Target, the ubiquitin-like protein NEDD8: MLIKVKTLTGKEIEIDIEPTDKVDRIKERVEEKEGIPPQQQRLIFSGKQMNDDKTAQDYKVQGGSVLHLVLALRGGQH

Starting nanobody, numbered sequentially like the target: QVQLQESGGGLVQAGGSLRLSCAASGSTSGIDLMGWYRQAPGKQREFVAISWEGGGTVAGSVKGRFTISRDNAKNTVYLQMNSLEPEDTAVYYCNVEIRQQDYWGQGTQVTVSA

Backbone model:
């Protein structure tokens, strides 16, 4: 199913996913299109941050859904 | 129909503090995101802060000085601005997304004098 990922600048990208795909897989698709490593990504849907270990269908994501991409600023690892 | 009421802007000296408020009213069920953007004269509008359920973040340029919070019972988002600098001078806009539709406030002027 095709979904959109929208950035804070308003850019939208379209990715093709399956309902059973985990959120970490969705972040890999975003990396393929945008070059942003998954560990720097936060995905928000329906006002909630999505967990990597959950699936698209766990969050009720459907074709045409818009996910919000918020970048995590990482100033040094601990 | 959704209305946004912004308040809290004004003139402040460098080092001072302001708190912006934006209250959403009308058809407000299903709020996804609430946030703040700003635009200085001759510059592009830039991201300042965004809030989602259970979290939020601010732009790197204001980290440690600005804090975003919200009151879900009042459908209101707040931007606490501390240690203000002249470079923070801009029109600040509230942005609210409800069921994938964006709403924007009218803007409130923040002016930081040296």
């Amino acid at each position: 199913m095709l979904i959109k990922v929208k950035t804070l600048t308003g850019k939208e990208i379209e990715i093709d996913i399956e309902p059973t795909d985990k959120v970490d897989r969705i972040k890999e698709r975003v990396e393929e299109k945008e070059g942003i490593p998954p560990q720097q990504q936060r995905l928000i849907f329906s006002g909630k941050q999505m967990n990597d270990d959950k699936t698209a269908q766990d969050y009720k994501v459907q074709g045409g859904s818009v996910l919000h991409l918020v970048l995590a600023l990482r100033g040094g690892q601990h | 129909q959704v209305q946004l009421q912004e308040s809290g802007g004004g003139l402040v000296q460098a080092g001072g503090s302001l708190r912006l408020s934006c209250a959403a009213s009308g058809s407000t069920s299903g709020i996804d995101l609430m946030g703040w953007y700003r635009q200085a004269p001759g510059k592009q509008r830039e991201f300042v802060a965004i809030s989602w359920e259970g979290g939020g973040t601010v732009a790197g340029s204001v980290k440690g000085r600005f804090t975003i919070s919200r009151d879900n019972a009042k459908n209101t988002v707040y931007l606490q601005m501390n240690s203000l600098e002249p470079e923070d001078t801009a029109v600040y806009y509230c942005n609210v997304e409800i069921r994938q539709q964006d709403y924007w406030g009218q803007g409130t002027q923040v002016t930081v004098s040296a």

All structures and outcomes here were computed, not measured in experiments.

## Step 1: W52P, E53A, E97N

The W52P, E53A, E97N form of the nanobody was predicted to grip NEDD8 less tightly than the starting design. In the binder's CDR2, W52 had lain against target R42, I44 and V70, while E53 touched target K48 and made a backbone-to-backbone hydrogen bond with G47. In CDR3, E97 had hydrogen-bonded to target H68. The variant had no reliable placement, so the cause was unclear, although proline offers far less surface than tryptophan.

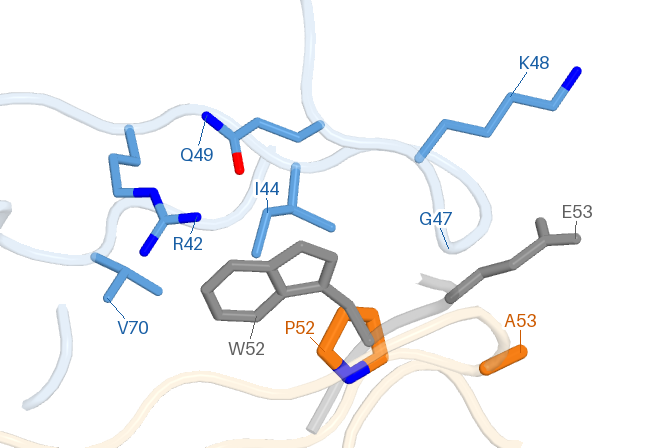
W52P and E53A near target R42, I44, G47, K48 and V70, with old side chains gray, new ones orange and target residues blue. The close-ups each come from a single predicted structure, whose polar contacts are dashed; the text goes by what most predictions agree on, which may be fewer bonds.

## Step 2: L33Q, W52Y, E97L

After L33Q, W52Y and E97L, the binder showed a predicted loss in affinity relative to the running best, still the starting design. Its position on the target became uncertain. CDR1 residue L33 had rested on target H68, and glutamine made that position polar. Leucine at 97 could not keep glutamate's side-chain hydrogen bond, and tyrosine shrank the ring at 52.

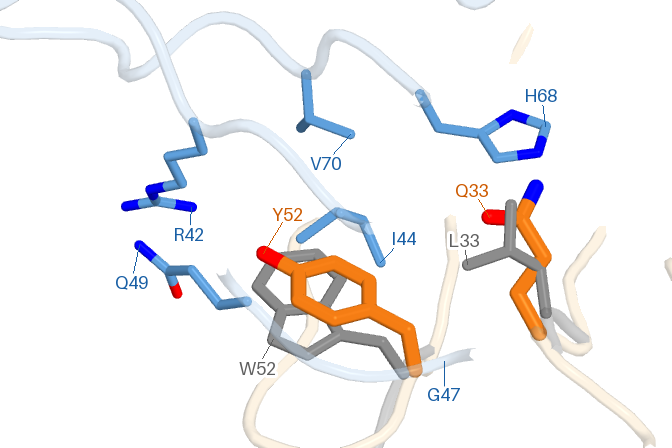
W52Y and L33Q laid onto the earlier pose, near target R42, I44, H68 and V70.

## Step 3: L33Y, W52L

In the L33Y, W52L variant, the modelled bond with the target was weaker than in the running best. A bulky ring replaced the leucine beside target H68, and a leucine replaced the broad ring over target I44 and V70. Crowding at one site or underfilling at the other was plausible, but no dependable structure emerged to tell them apart.

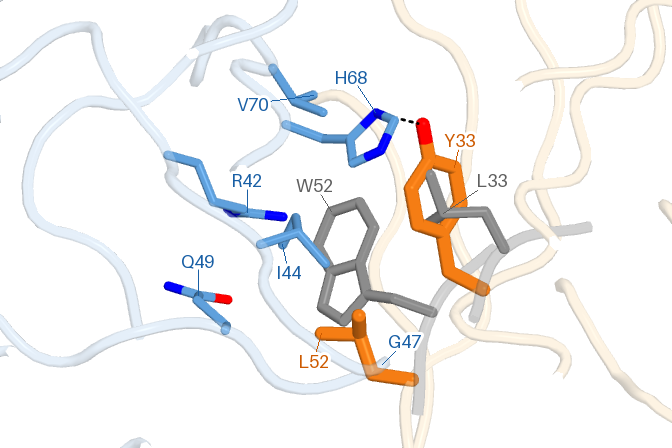
W52L and L33Y near target R42, I44, H68 and V70.

## Step 4: D32E

Predicted affinity after D32E was essentially unchanged. This CDR1 residue sat against S46 in a target loop whether it was aspartate or glutamate. The extra methylene kept the charge and found no new partner, and the replacement was not carried forward.

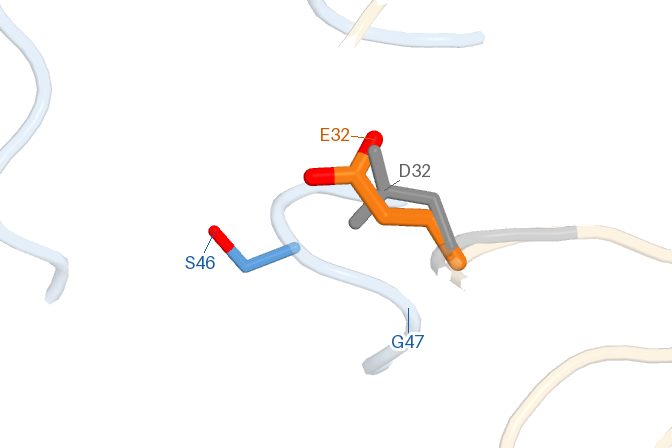
D32E beside target S46 and G47.

## Step 5: L33S

L33S gave a worse binder in the prediction, with no clear docking arrangement. As a lone replacement, it showed that position 33 mattered. Serine is small and polar, and probably could not supply the nonpolar surface that leucine had pressed against target H68.

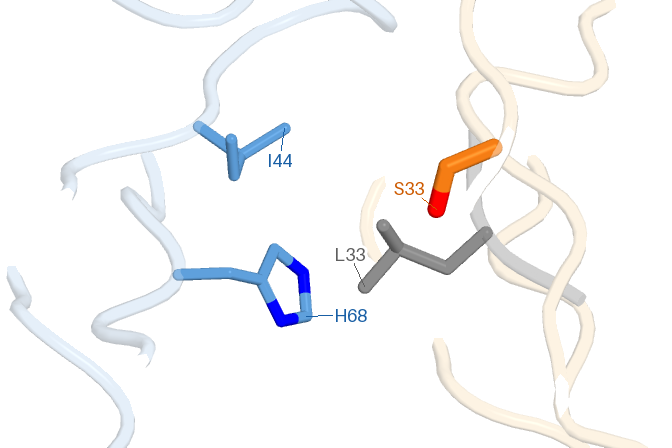
L33S near target I44 and H68.

## Step 6: D32L, L33F, E97P

When D32L, L33F and E97P were introduced, the computed complex was weaker and its geometry uncertain. The binder lost the acid beside target S46 and the acid bonded to target H68, while position 33 again received a ring. Proline could also have distorted the CDR3 backbone, so no single culprit stood out.

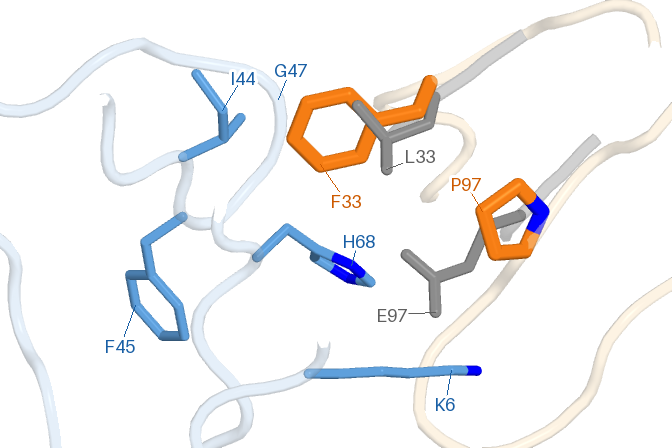
L33F and E97P laid onto the earlier pose, near target K6, I44 and H68.

## Step 7: L33I, T57L, E97W

The L33I, T57L, E97W form was predicted to grip the target more tightly and became the running best. W97 gave up glutamate's hydrogen bond but spread across K6, V66 and H68 on the target's strands. I33 kept target H68 and also reached I44. In CDR2, T57 had only grazed target R42 and V70, whereas L57 settled against V70.

Unchanged binder residues responded too. D32 gained hydrogen bonds to target H68 and the G47 backbone, Q100 gained one to the target's V66 backbone, and D102 lost its salt bridge to target K6. Broader nonpolar packing probably outweighed the lost bonds, although no one replacement could be credited.

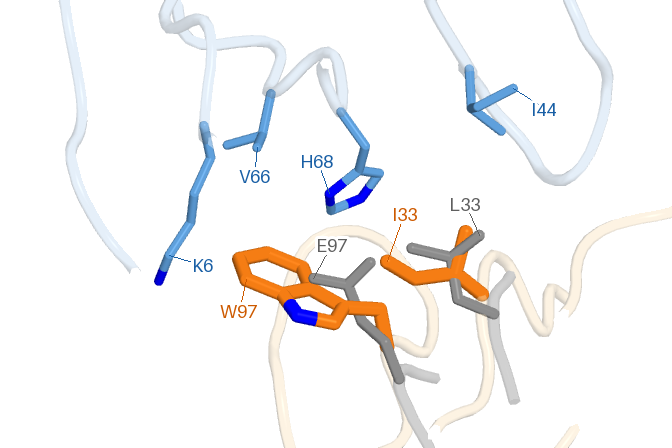
E97W and L33I near target K6, I44, V66 and H68.

## Step 8: I33L, I50L, D102Y

After I33L, I50L and D102Y, the binder showed a large predicted loss in affinity relative to the running best and could not be placed reliably. Leucine at 33 merely restored the starting residue. In CDR2, I50 had touched target L8, a fit that leucine's different branching might have disturbed. D102 in CDR3 had no stable partner to lose, so contacts said little about the tyrosine.

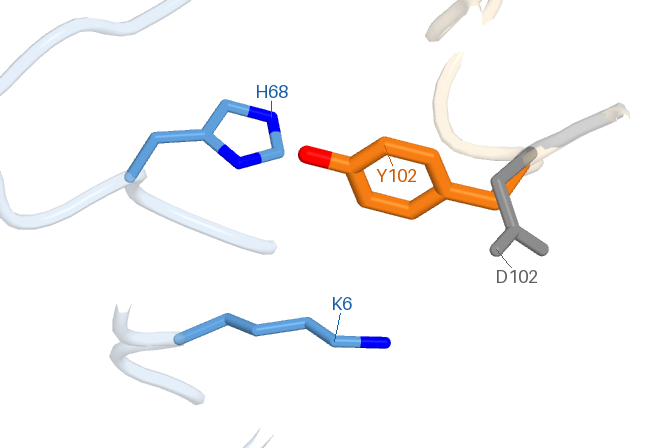
D102Y laid onto the earlier pose, near target K6 and H68.

## Step 9: W52F

In the W52F variant, the modelled bond was much weaker than in the running best, and no trustworthy binding mode remained. This isolated the tryptophan that had covered target R42, I44 and V70. Phenylalanine is also aromatic and hydrophobic, so the size and shape of the indole seemed to matter. That fitted the earlier losses involving proline, tyrosine and leucine here.

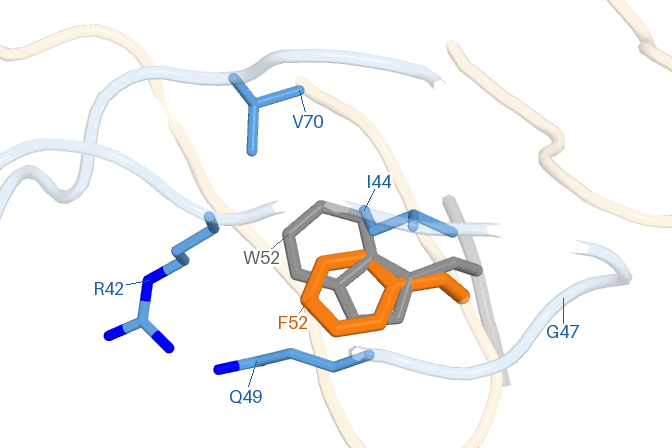
W52F near target R42, I44 and V70.

## Step 10: D32E, L57F

Predicted affinity after D32E and L57F improved, and both entered the running best. F57 kept leucine's contact with target V70 and extended to target L8, bridging these hydrophobic side chains. E32 stayed against target S46 but lost aspartate's hydrogen bonds to G47 and H68. The added packing at 57 was the likelier source of the gain, since D32E alone had been neutral, though in a different background.

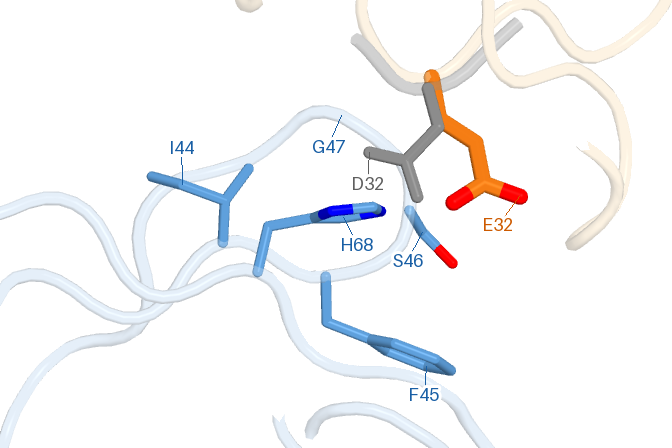
D32E near target S46, G47 and H68.

## Step 11: E53I, G56R, Q100L

E53I, G56R and Q100L made a far worse binder by prediction, without a credible docked structure. Isoleucine removed the negative charge near target K48. Arginine put a long, positive side chain where CDR2's G56 had brushed target R42, inviting repulsion. In CDR3, Q100 had both touched target V66 and bonded to its backbone, and leucine lacks glutamine's polar amide. Any of these could have contributed.

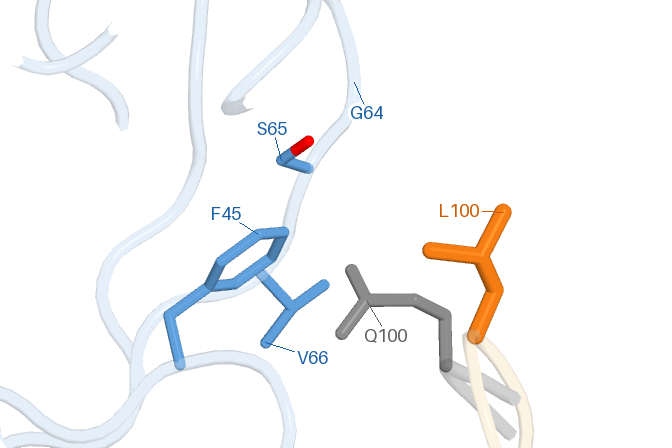
Q100L laid onto the earlier pose, near target F45, G64, S65 and V66.

## Step 12: I50Y, G56A, Q100K

When I50Y, G56A and Q100K were introduced, the computed complex was much weaker and poorly defined. Tyrosine may have been too large for I50's place against target L8, and lysine may have been a poor substitute for glutamine at the target's V66 backbone. Alanine added only a methyl group near target R42, but its effect could not be separated.

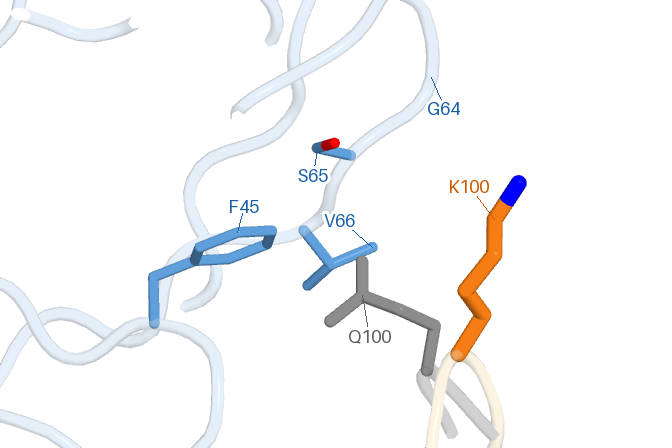
Q100K laid onto the earlier pose, near target F45, G64, S65 and V66.

## Step 13: I33R, I50L, W97F

The I33R, I50L, W97F form was predicted to grip far less tightly, and its orientation was unresolved. Arginine brought charge to a position that had packed against target I44 and H68, while phenylalanine offered less surface to target K6, V66 and H68. I50L, beside target L8, had now appeared in two large losses, which made it suspect without proving it responsible.

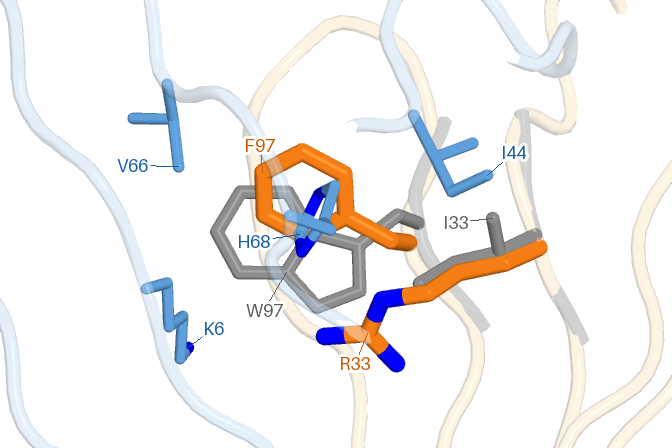
W97F and I33R near target K6, I44, V66 and H68.

## Step 14: I33L, G56T

After I33L and G56T, predicted affinity was about level with the running best, which stayed as it was. L33 held on to target H68 but no longer reached I44, and T56 only skimmed target R42, as glycine had. Position 33 apparently accepted either leucine or isoleucine, which pointed to I50L or D102Y as the trouble in step 8.

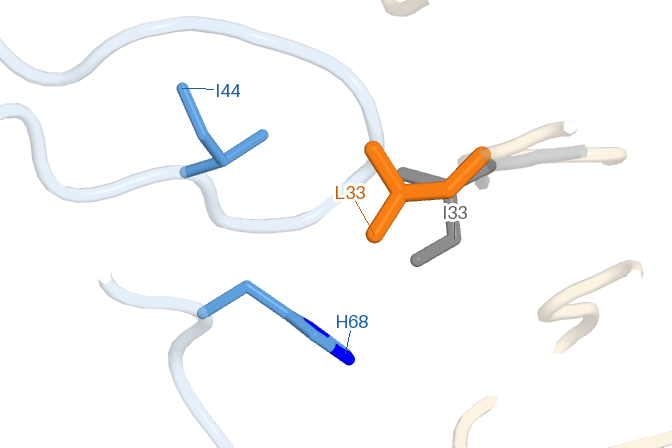
I33L near target I44 and H68.

## Step 15: E32K, I33F, F57S

In the E32K, I33F, F57S variant, the modelled bond was far weaker than in the running best, with no convincing placement. Serine removed the ring spanning target L8 and V70, lysine reversed the charge beside target S46, and phenylalanine added bulk by target I44 and H68. Every variant with a ring at 33 had lost ground, though always alongside other replacements.

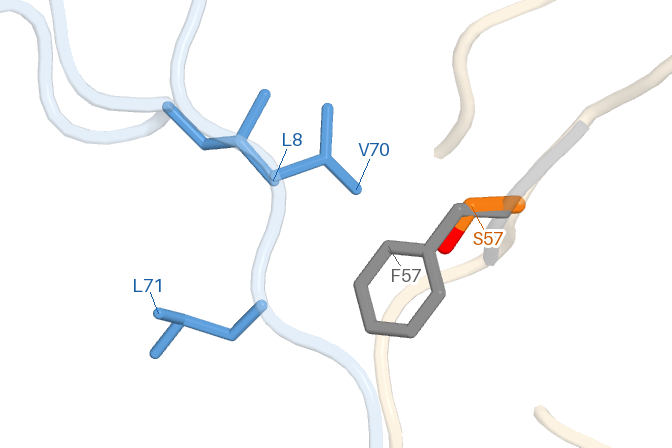
F57S laid onto the earlier pose, near target L8, V70 and L71.

## Step 16: I33L, E53D, G56T

Predicted affinity after I33L, E53D and G56T improved, and all three were carried forward. L33 and T56 behaved as in the neutral step 14, so the gain could be traced to E53D. Aspartate kept the backbone hydrogen bond with target G47 and formed a salt bridge with target K48, which glutamate had merely touched. The shorter side chain presumably positioned its carboxylate better for the lysine.

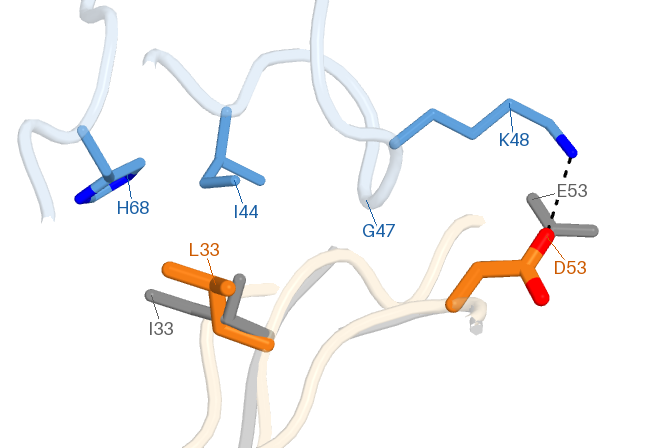
E53D and I33L near target I44, G47, K48 and H68.

## Step 17: D102E

D102E gave a better binder in the prediction and became the running best. Aspartate had lacked a consistent partner since step 7, whereas glutamate restored the salt bridge with target K6. With W97 now lying against that lysine, the longer acid probably had the reach that was needed.

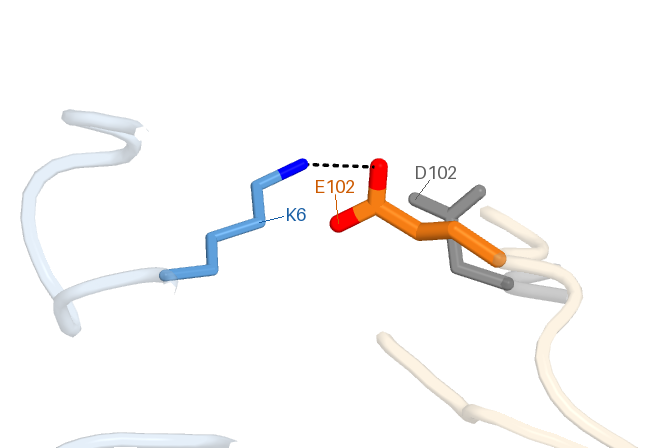
D102E beside target K6.

## Step 18: E32D, W52F, D53E

When E32D, W52F and D53E were introduced, the computed complex was much weaker. In the running best, W52 had rested on target I44 and V70, but F52 touched R42 and I44 and left V70. E53 kept its backbone bond to target G47 but lost the salt bridge with K48.

D32 regained a hydrogen bond to the target's G47 backbone, and binder L33, F57 and Q100 picked up target I44, L71 and F45, respectively. These additions did not compensate. Steps 9 and 16 suggested that both W52F and D53E contributed to the loss.

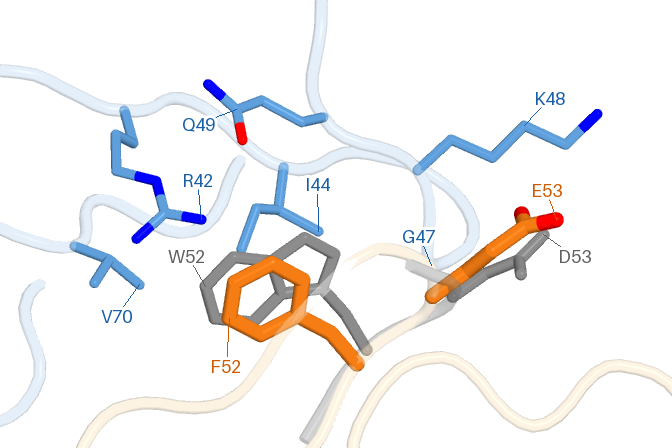
W52F and D53E near target R42, I44, G47, K48 and V70.

## The resulting design

The best design overall came from step 17: QVQLQESGGGLVQAGGSLRLSCAASGSTSGIELMGWYRQAPGKQREFVAISWDGGTFVAGSVKGRFTISRDNAKNTVYLQMNSLEPEDTAVYYCNVWIRQQEYWGQGTQVTVSA

It differed from the start by D32E, E53D, G56T, T57F, E97W and D102E. It was predicted to bind far better, with a confidently modelled interface.

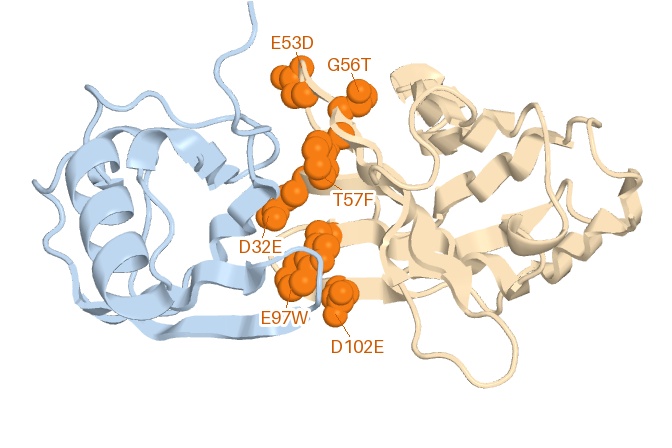
The whole final complex, with the target pale blue, the binder pale orange and side chains that differ from the start as orange spheres.

## What NEDD8 wanted from a binder

The predictions favored broad hydrophobic coverage of target L8, I44 and V70. Tryptophan at binder position 52 covered I44 and V70, and phenylalanine at 57 joined V70 to L8. Binder I50 and framework F47 also met L8, while framework Y37 bonded to its backbone, though neither framework residue was varied. On the neighboring surface, the favored designs placed tryptophan at 97 across target K6, V66 and H68, with leucine or isoleucine at 33 against H68.

Around this core, the predictions favored acids of the appropriate length: aspartate at 53 for target K48 and glutamate at 102 for target K6. Binder 53 and Q100 also held the target backbone at G47 and V66. Position 32 accepted either acid, and 56 accepted glycine or threonine.

The clearest things to avoid were shrinking W52, even to phenylalanine, and putting serine at 33. Rings or charge at 33, replacements of I50 or Q100, and added positive residues also accompanied predicted losses, but only in combinations, so those warnings were less certain.